Engineer: Let's take a small designed protein against thioredoxin from Thermosphaera aggregans, a member of a well-known family of small redox proteins, and change it round by round. Here are the two chains.
Target, thioredoxin (possibly one domain of it): MYELNSREEFERALTANELVIIEYYYPGSKESSILSETIKELEKHIDPNIFVCKVNALREDITGEKLSPTPLIRVYYKGAMIFEQKGVFENLDLNVQVLRRGIRSTLASKGVKIRV
Binder, starting design: MFYLEFVAPKDDDDVIDRFESAVLAKYGLIVSRHSGGRFSVVVSADDKDEVIAFAESFGFRWRPDPDANLDQ

Backbone model:
Amino acid sequence: MYELNSREEFERALTANELVIIEYYYPGSKESSILSETIKELEKHIDPNIFVCKVNALREDITGEKLSPTPLIRVYYKGAMIFEQKGVFENLDLNVQVLRRGIRSTLASKGVKIRV
Amino acid sequence: MFYLEFVAPKDDDDVIDRFESAVLAKYGLIVSRHSGGRFSVVVSADDKDEVIAFAESFGFRWRPDPDANLDQ
């Protein structure tokens, strides 16, 4: 999974890609490890043109915001956030189902046809 | 487990923030925020009706979904 290491990379990810999934992780967090595994499984089912990446949530200089110490996933369409989940379930298969269902729902509401 | 989706009838992120805090405190549930004032939760079958009623008490509208049951 590609890691965003600068504000410029973060902004380019949003402007250069139609759909972006960003994991906001905390180093050493068990919940972040579960979320990373969830996203790896999710990648097997989604459109390969979806840009999947991660950013260290402690890097306010990259994200532009001060975040609570909980894992976070956000989905951006044409640079605008369309989905956000704070936290993760313990069960891997449940996590994948929840993310797929939620992302599909928000894409459908916008008339967007991208496989998730 | 059941995927439940709700719509805030108007504009108030503050009301959704209060619900998110309350439902986490009362049921331990994670809320996913969607664009357009929509949000979703995943609940057990035992808690489903209670959580719907709880969300409706905040003024949110439940969006029934025939595929809500994630165990199918």
How does the starting design sit?

Analyst: In the model, the binder's second strand runs alongside the target strand Ile82 to Lys86. Binder Arg33 and Ser35 make backbone-to-backbone hydrogen bonds with target Glu84 and Ile82, while Ser32 and His34 lie against target Phe83. Next to that strand, binder Ile30 and Val42 cover target Phe89. On the neighbouring target helices, binder Tyr3 rests on Arg101 and Gly102, Glu5 hydrogen-bonds to Ser105, and Asp65 forms a salt bridge with Arg101. The structures are modelled, and each effect comes from comparing how a structure prediction model scores the interfaces; nothing here is measured. Each change is judged against the best design so far, the baseline.

Engineer: Start with S35I. Ser35, in the binder's second strand, pairs through its backbone with target Ile82, touches that residue's side chain and hydrogen-bonds to target Thr106. In which direction does the change shift predicted affinity?

Analyst: Downward; affinity likely drops, so the baseline stays as it is. Ile35 touches target Ile82 and Lys110, but the hydrogen bonds to Ile82 and Thr106 are gone. A likely reason is that isoleucine's side chain is purely hydrocarbon and cannot replace serine's polar link to Thr106.

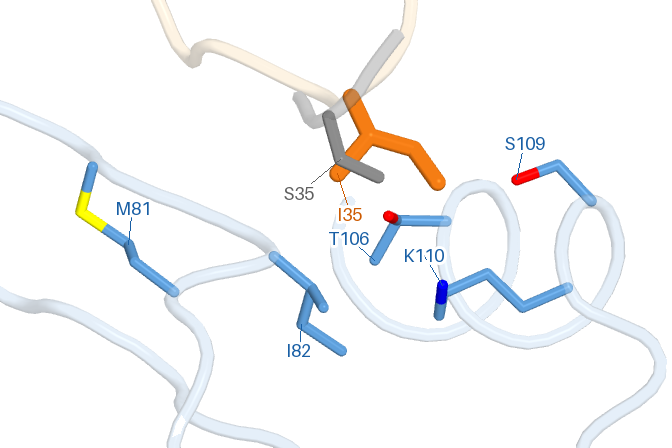
S35I in close-up, with the old side chain in gray, the new one in orange and target residues, including Ile82, Thr106 and Lys110, in blue. Here and below, any dashes link polar atoms that lie close in one sampled model; the discussion ignores those that don't recur across predictions.

Engineer: Next is H34L, one position along the same strand. His34 touches target Phe83, Gly102 and Thr106. What is the predicted consequence?

Analyst: Improvement. The design with Leu34 becomes the baseline. Leu34 stays on target Phe83 and Thr106 and now meets Ser105 instead of Gly102. Leucine is nonpolar where histidine is polar, which probably suits the face of Phe83 better.

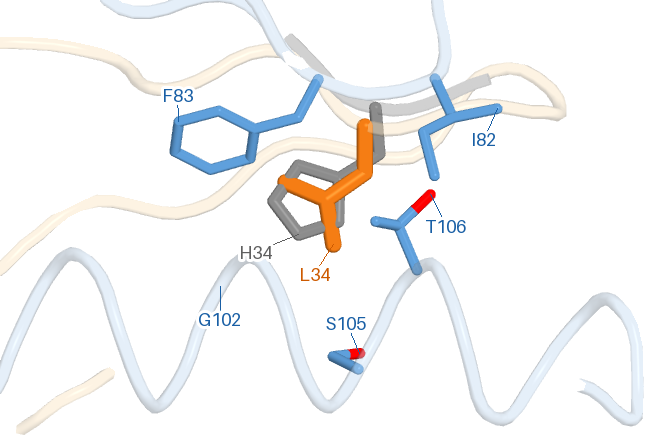
H34L in close-up, with target residues Phe83, Gly102, Ser105 and Thr106 among those drawn.

Engineer: Now D71N, in the loop near the binder's C-terminus. Asp71 has no steady contact with the target. If this variant were built, would it be expected to beat the baseline?

Analyst: Most likely, yes, and Asn71 is carried forward. Asn71 makes no steady contact either. Elsewhere, binder Met1 now touches target Phe89, and binder Glu20 lies over Lys86, though close to the like-charged Glu84. Ser35 gives up its packing against Ile82. The change removes a negative charge, but the contacts don't show why that helps.

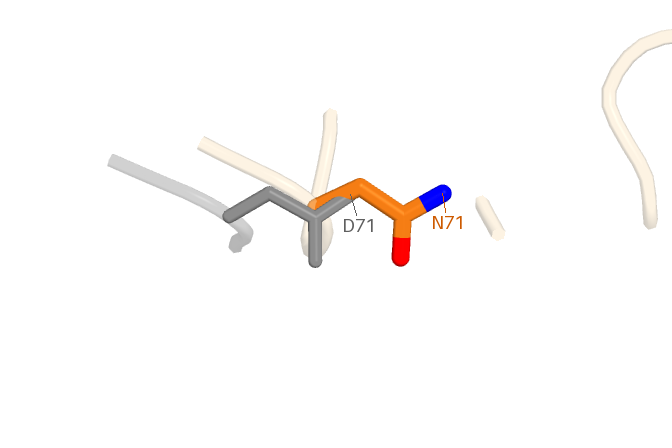
D71N in close-up, with no target residue close enough to be drawn.

Engineer: Then S32T, in the second strand. Ser32 lies against target Phe83 and Gln85 and hydrogen-bonds to Gln85. Would threonine hurt how the binder sticks?

Analyst: Yes, it's predicted to hurt, and the baseline keeps Ser32. Thr32 retains all of those contacts. Binder Leu34 gains Gly102 and Ser35 regains Ile82, but Met1 leaves Phe89 and Glu20 leaves Glu84 and Lys86. Threonine's extra methyl group may be slightly too much bulk here, though its own contacts don't prove it.

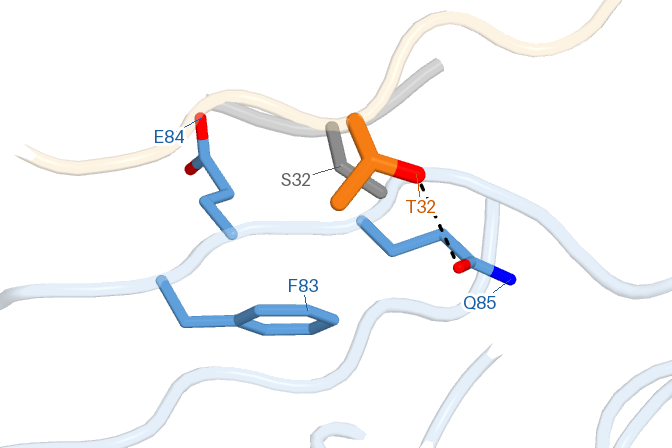
S32T in close-up, with target residues Phe83, Glu84 and Gln85.

Engineer: Three changes together: E20H+I30M+R63N. Glu20, on the helix, forms a salt bridge with target Lys86 but sits near Glu84. Ile30, in a loop, covers Gln85, Gly87, Val88 and Phe89. Arg63, in another loop, only grazes Ser105. Is the grip predicted to weaken or strengthen?

Analyst: It weakens, so none of the three is kept. Met30 holds all of isoleucine's contacts and adds target Val98, while His20 and Asn63 have no steady contact. Binder Ser35 also loses its hydrogen bonds to Ile82, although it gains one to Ser109. Losing the charge pairing between Glu20 and Lys86 may contribute, but this round can't separate the three changes.

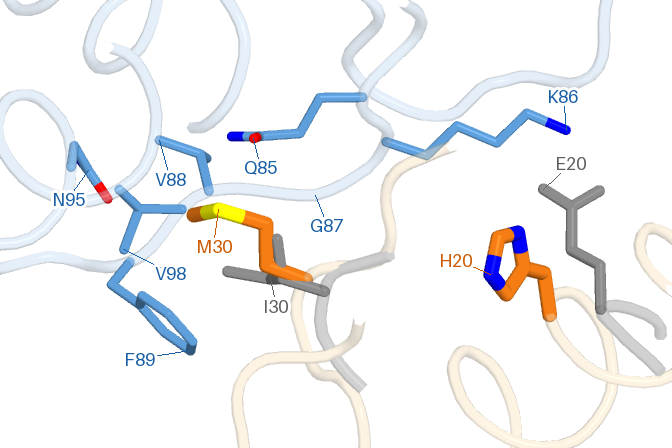
I30M and E20H in close-up, with target residues including Lys86, Val88, Phe89 and Val98.

Engineer: Another trio: I30W+R33M+D65S. Ile30 covers the same four target residues as before, Arg33 pairs through its backbone with Glu84, and Asp65 holds Arg101 in a salt bridge. Can this variant out-bind the baseline?

Analyst: No, it is predicted to fall far short, and the baseline is unchanged. Trp30 touches Thr70, Lys86, Gly87 and Val88 but no longer Gln85 or Phe89. Met33 keeps the backbone pairing and lies on Glu84, and Ser65 has a hydrogen bond to Arg101 in place of the salt bridge. Binder Val31 also loses a backbone pairing with Lys86. Tryptophan's size may be what disturbs this edge, but the round doesn't isolate it.

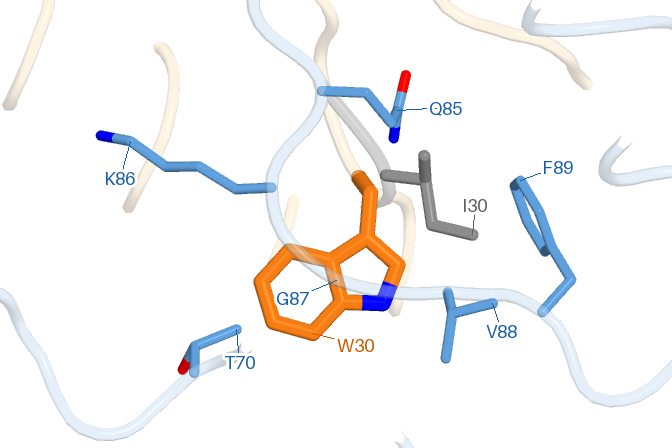
I30W in close-up, with target residues including Thr70, Lys86, Val88 and Phe89.

Engineer: Y3D by itself, then. Tyr3, in the binder's first strand, rests on target Arg101 and Gly102. Which way does affinity go?

Analyst: Downward, and by a large step in the prediction. Tyr3 stays in the baseline. Asp3 does form a salt bridge with Arg101, which looks favorable on paper. Meanwhile binder Leu34 shifts from Ser105 and Thr106 to Gly102, and Glu20 leaves Lys86. The new salt bridge clearly doesn't account for the drop, and the contacts leave the cause open.

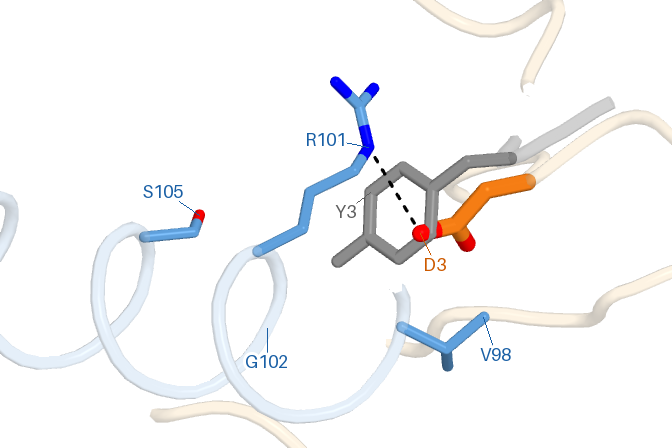
Y3D in close-up, with target residues Val98, Arg101, Gly102 and Ser105.

Engineer: Try Y3D+N69R. Tyr3 is on Arg101 and Gly102 as before, and Asn69, in a loop, has no steady contact with the target. A verdict on the predicted result?

Analyst: Improvement, and both changes enter the baseline. Asp3 again forms its salt bridge with target Arg101, while Arg69 has no steady target contact. Binder Leu34 loses Ser105, Ser35 loses Lys110, and Arg33 comes close to the like-charged Lys86. Since Y3D alone does badly from the same baseline, N69R makes the difference. Its positive charge may offset the negative charge added at position 3, though no contact confirms that.

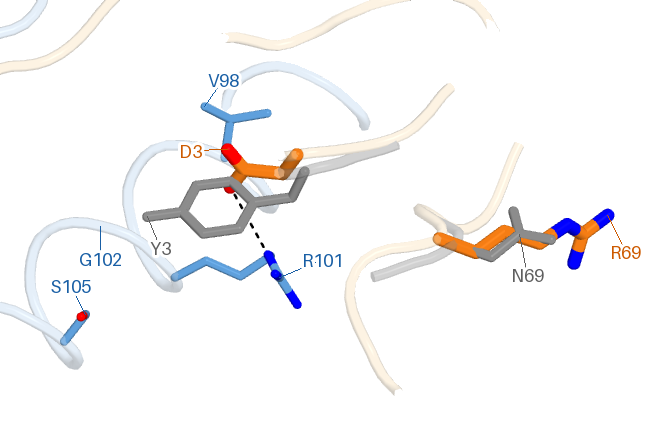
Y3D and N69R in close-up, with target residues Val98, Arg101, Gly102 and Ser105.

Engineer: Now L24K+R33K. Leu24, on the helix, only grazes target Lys86. Arg33 pairs with Glu84 through both backbone and salt bridge, with Lys86 nearby. Built, would this beat the baseline?

Analyst: Probably not; they'd be even by the prediction, and the baseline keeps Leu24 and Arg33. Lys33 maintains both links to Glu84 and is no longer close to Lys86, while Lys24 touches nothing steadily. Binder Leu34 gains Ser105. Lysine carries the same positive charge as arginine, which would explain why position 33 accepts the swap.

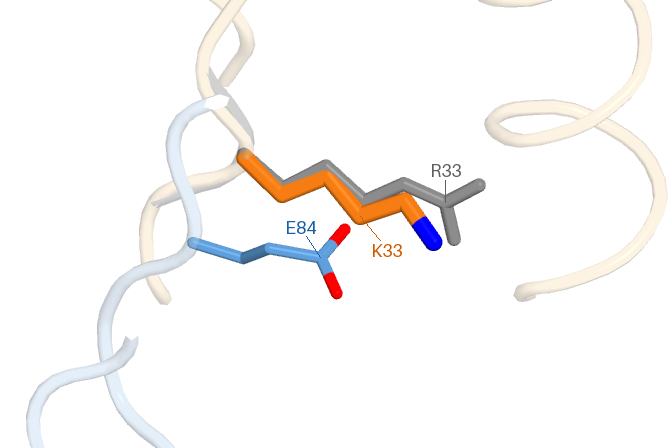
R33K in close-up, with target residue Glu84.

Engineer: V43A, in the third strand. Val43 has no steady contact with the target. Would the change hurt binding?

Analyst: No, likely no real effect, and Val43 stays. Ala43 doesn't touch the target either, and no other contact shifts. That fits a residue with no direct part in the interface.

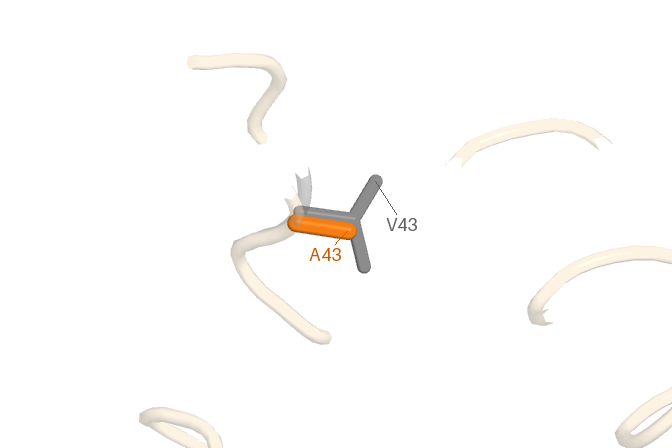
V43A in close-up, with no target residue close enough to be drawn.

Engineer: D13Q+S40T+W62Y, spread over the helix, the third strand and a loop. Asp13, Ser40 and Trp62 all lack steady target contacts. Does the set weaken or strengthen the predicted grip?

Analyst: It strengthens it, and all three changes join the baseline. Gln13, Thr40 and Tyr62 don't touch the target. What moves is elsewhere: binder Ile30 gains Val98, and Arg33 is no longer crowded by Lys86. The benefit must be indirect, and the contacts don't say which change brings it.

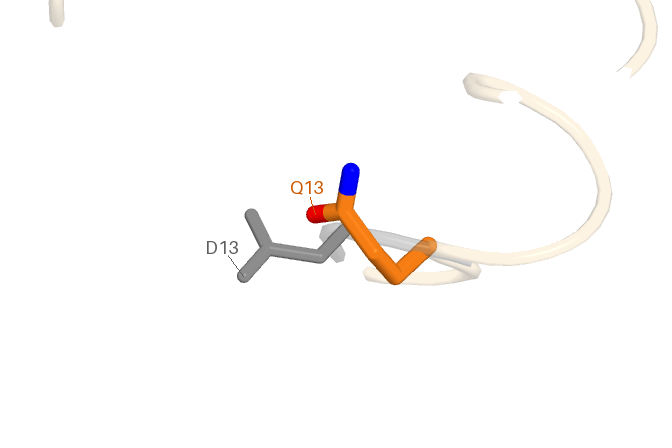
D13Q in close-up, with no target residue close enough to be drawn.

Engineer: Next, A68Q+L70T in the C-terminal loop. Ala68 just reaches target Arg101, and Leu70 packs against Leu94, Val98 and Arg101. Can this pair out-bind the baseline?

Analyst: No, it's predicted to fall far short, so Ala68 and Leu70 remain. Neither Gln68 nor Thr70 has a steady contact. Binder Met1 also leaves Phe89, and Glu20 leaves Glu84 and Lys86. Threonine is smaller and more polar than leucine, so losing the greasy contact at position 70 is a plausible cause, though the two changes aren't separated.

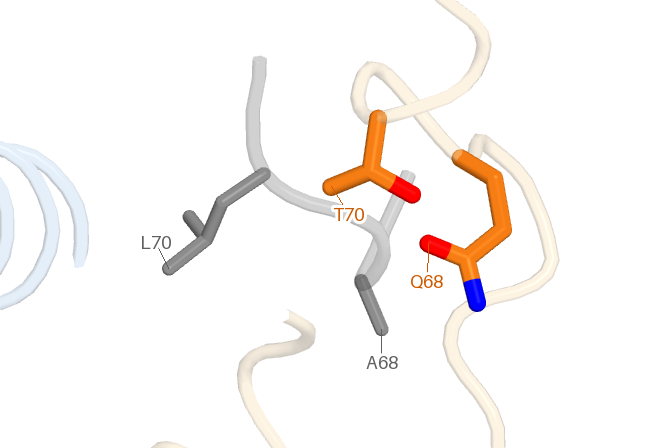
L70T and A68Q in close-up, the old binder laid onto the new pose, with no target residue close enough to be drawn.

Engineer: D14A, on the helix. Asp14 has no steady contact with the target. Which direction for affinity?

Analyst: Neither; affinity is likely unchanged, and the baseline keeps Asp14. Ala14 also stays clear of the target, and the other contacts hold. Removing this charge appears to matter little at a spot away from the interface.

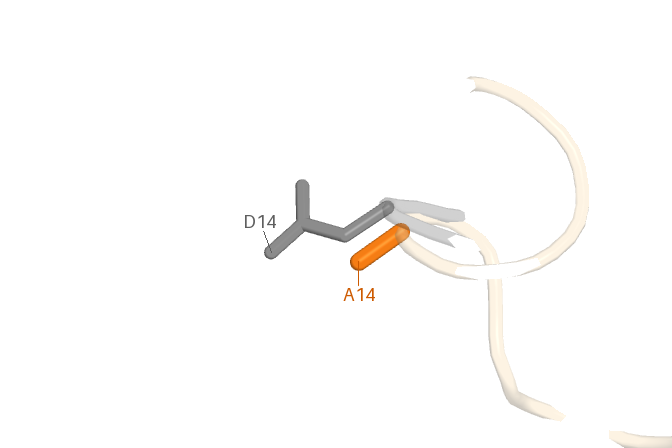
D14A in close-up, with no target residue close enough to be drawn.

Engineer: L24K+R33K+F60L. In this baseline Leu24 packs on target Lys86, Arg33 has its backbone pairing and salt bridge with Glu84, and Phe60, in a loop, has no steady contact. The predicted consequence?

Analyst: Improvement. All three changes move into the baseline. Lys33 keeps both links to Glu84, with Lys86 close by, and Lys24 just reaches Thr70. Leu60 makes no target contact. Binder Leu34 gains Gly102, while Met1 and Glu20 lose their contacts with Phe89, Glu84 and Lys86. L24K+R33K came out even earlier, so F60L is a natural suspect, but the baseline has changed since and the credit stays unsettled.

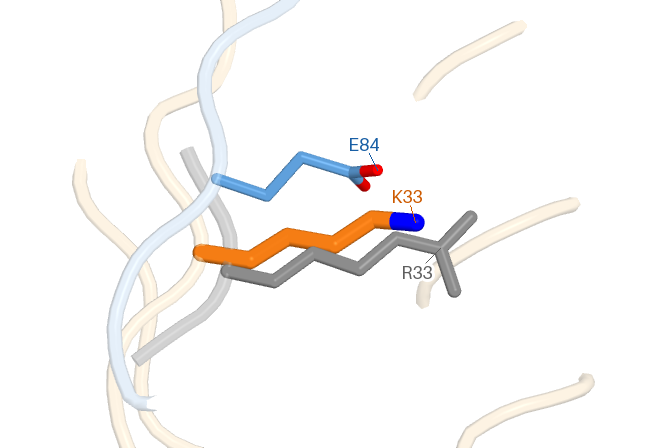
R33K in close-up, with target residue Glu84.

Engineer: D3Y+E20T+L70N. Asp3 forms a salt bridge with target Arg101, Glu20 barely reaches Lys86, and Leu70 packs on Leu94, Gln97 and Arg101. Would this variant beat the baseline if built?

Analyst: Probably not; the prediction has it falling far short, and the baseline stands. Tyr3 touches Gln97, Val98 and Arg101, but Thr20 and Asn70 have no steady contact. Binder Arg38 loses a hydrogen bond to the backbone of Ser105, and Val42 leaves Phe89. Replacing nonpolar Leu70 with polar asparagine is a likely contributor, but not an isolated one.

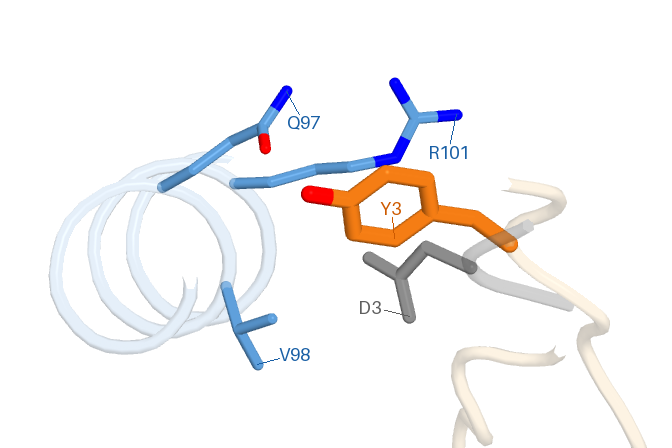
D3Y in close-up, with target residues Gln97, Val98 and Arg101.

Engineer: D65S alone, in the loop. Asp65 forms a salt bridge with target Arg101. Does losing it hurt?

Analyst: No, likely no real effect, and Asp65 stays in the baseline. Ser65 has no steady contact, and binder Leu70 loses Gln97. Asp3 also pairs with Arg101 in this baseline, so its charge may cover for the missing one.

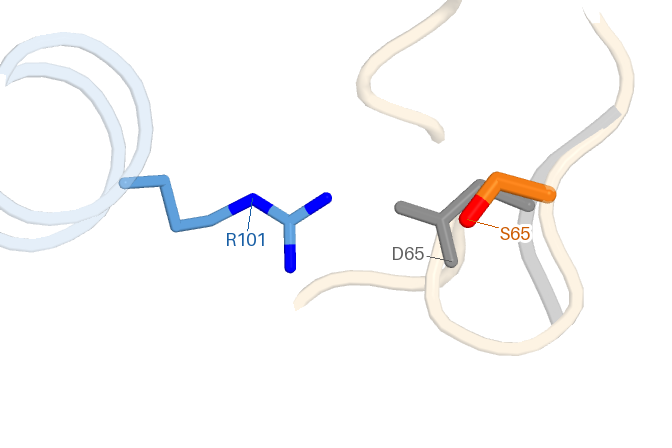
D65S in close-up, with target residue Arg101.

Engineer: S35P+V42S+D67Q. Ser35 hydrogen-bonds to target Thr106 through both backbone and side chain, Val42 in the third strand covers Phe89 and Val98, and Asp67 in the loop hydrogen-bonds to Arg101 through its backbone. Weaker or stronger?

Analyst: Weaker, by a wide margin in the prediction, so all three original residues stay. The model no longer places the binder on the target with confidence, so new contacts can't be read. Proline has no backbone N–H to offer a hydrogen bond, which makes it a poor candidate for a pairing strand. Still, the three changes come together and can't be ranked.

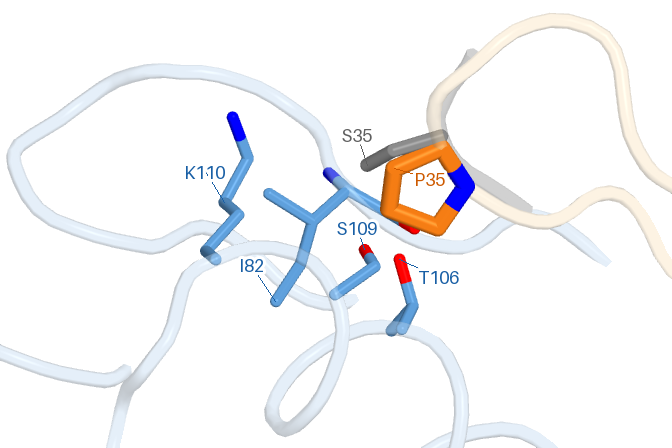
S35P in close-up, the variant laid onto the earlier design's pose, with target residues Ile82, Thr106, Ser109 and Lys110.

Engineer: E5D, in the first strand. Glu5 only grazes target Ser105. Can the shorter acid out-bind the baseline?

Analyst: No, it's predicted to fall far short, and Glu5 is kept. Asp5 doesn't reach the target steadily. Binder Arg38 loses hydrogen bonds to Ser109 and to the backbone of Ser105, and Asp65 loses its salt bridge with Arg101. The charge is the same, so the shorter side chain is the likely problem.

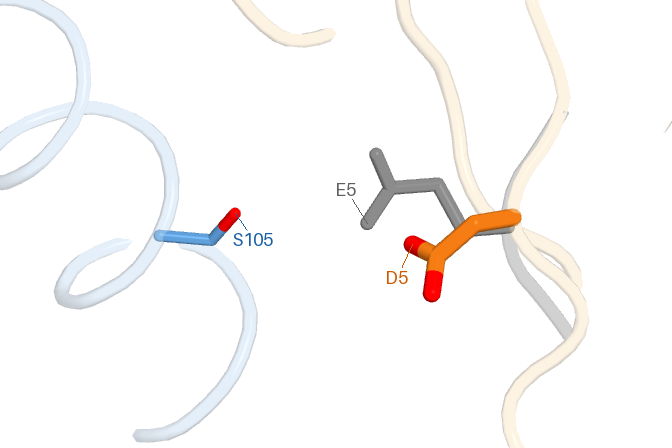
E5D in close-up, with target residue Ser105.

Engineer: K33Y, in the second strand. Lys33 has its backbone pairing and salt bridge with target Glu84, and Lys86 is close. Which way does affinity shift?

Analyst: Downward; affinity likely drops, and Lys33 stays. Tyr33 keeps the backbone pairing and lies on Glu84, and binder Glu20 gains a salt bridge with Lys86. Tyrosine has no positive charge to answer Glu84, which probably explains the loss.

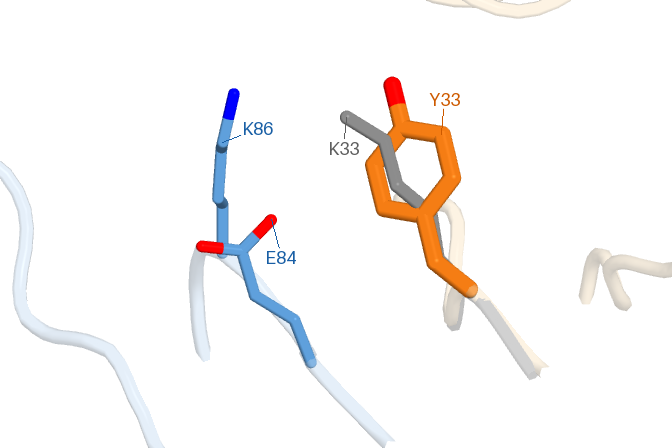
K33Y in close-up, with target residues Glu84 and Lys86.

Engineer: Which design stands as the overall best, and what does it carry?

Analyst: The one from the L24K+R33K+F60L round. It also carries H34L, D71N, Y3D+N69R and D13Q+S40T+W62Y, and it is predicted to be far better than the starting design, with a confidently modelled interface.
Binder, final design: MFDLEFVAPKDDQDVIDRFESAVKAKYGLIVSKLSGGRFTVVVSADDKDEVIAFAESFGLRYRPDPDARLNQ

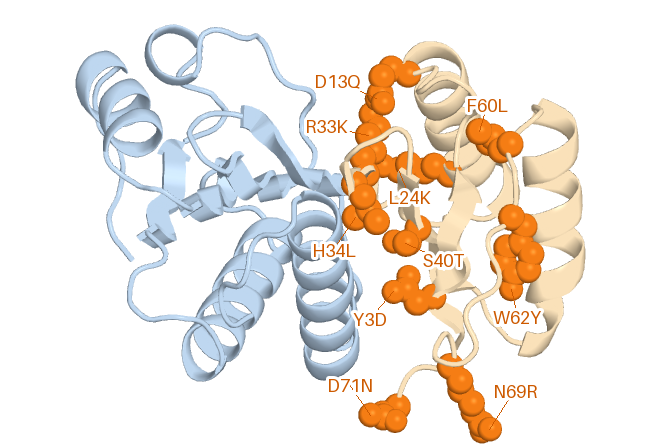
The whole final complex, with the target in pale blue, the binder in pale orange and the side chains that differ from the start as orange spheres.

Engineer: So what does this target want from a binder?

Analyst: The predictions favor a strand laid along target Ile82 to Lys86, with a different side chain for each neighbour. At binder position 33 they favor a positive charge facing Glu84: arginine and lysine both serve, while tyrosine loses ground. Position 34 favors nonpolar leucine over Phe83, Gly102 and Thr106. Positions 32 and 35 favor serine, which is small and can hydrogen-bond; threonine at 32 and isoleucine at 35 both do worse.

Around Phe89, keep Ile30 and Val42. The variants with methionine or tryptophan at 30, or serine at 42, all lose, though always alongside other changes. Leu70 belongs against Leu94, Gln97 and Arg101; both variants with a polar residue there do far worse, again in combinations.

Toward Arg101, acids fit, with conditions. Asp3 pays off only together with Arg69, and Asp65 can be given up once Asp3 is present. Glu5 should keep its full length, even though it barely touches Ser105. Arg38, never varied here, hydrogen-bonds to Ser105 and Ser109 in the final model and is worth preserving.

What to avoid is bulk or lost polarity in the pairing strand, polar replacements at Leu70, and judging a change by one new salt bridge. Positions off the interface deserve testing too: V43A and D14A do nothing, yet D71N helps without a steady contact of its own. All of this is what the predictions favor; whether any of these designs really binds is unknown.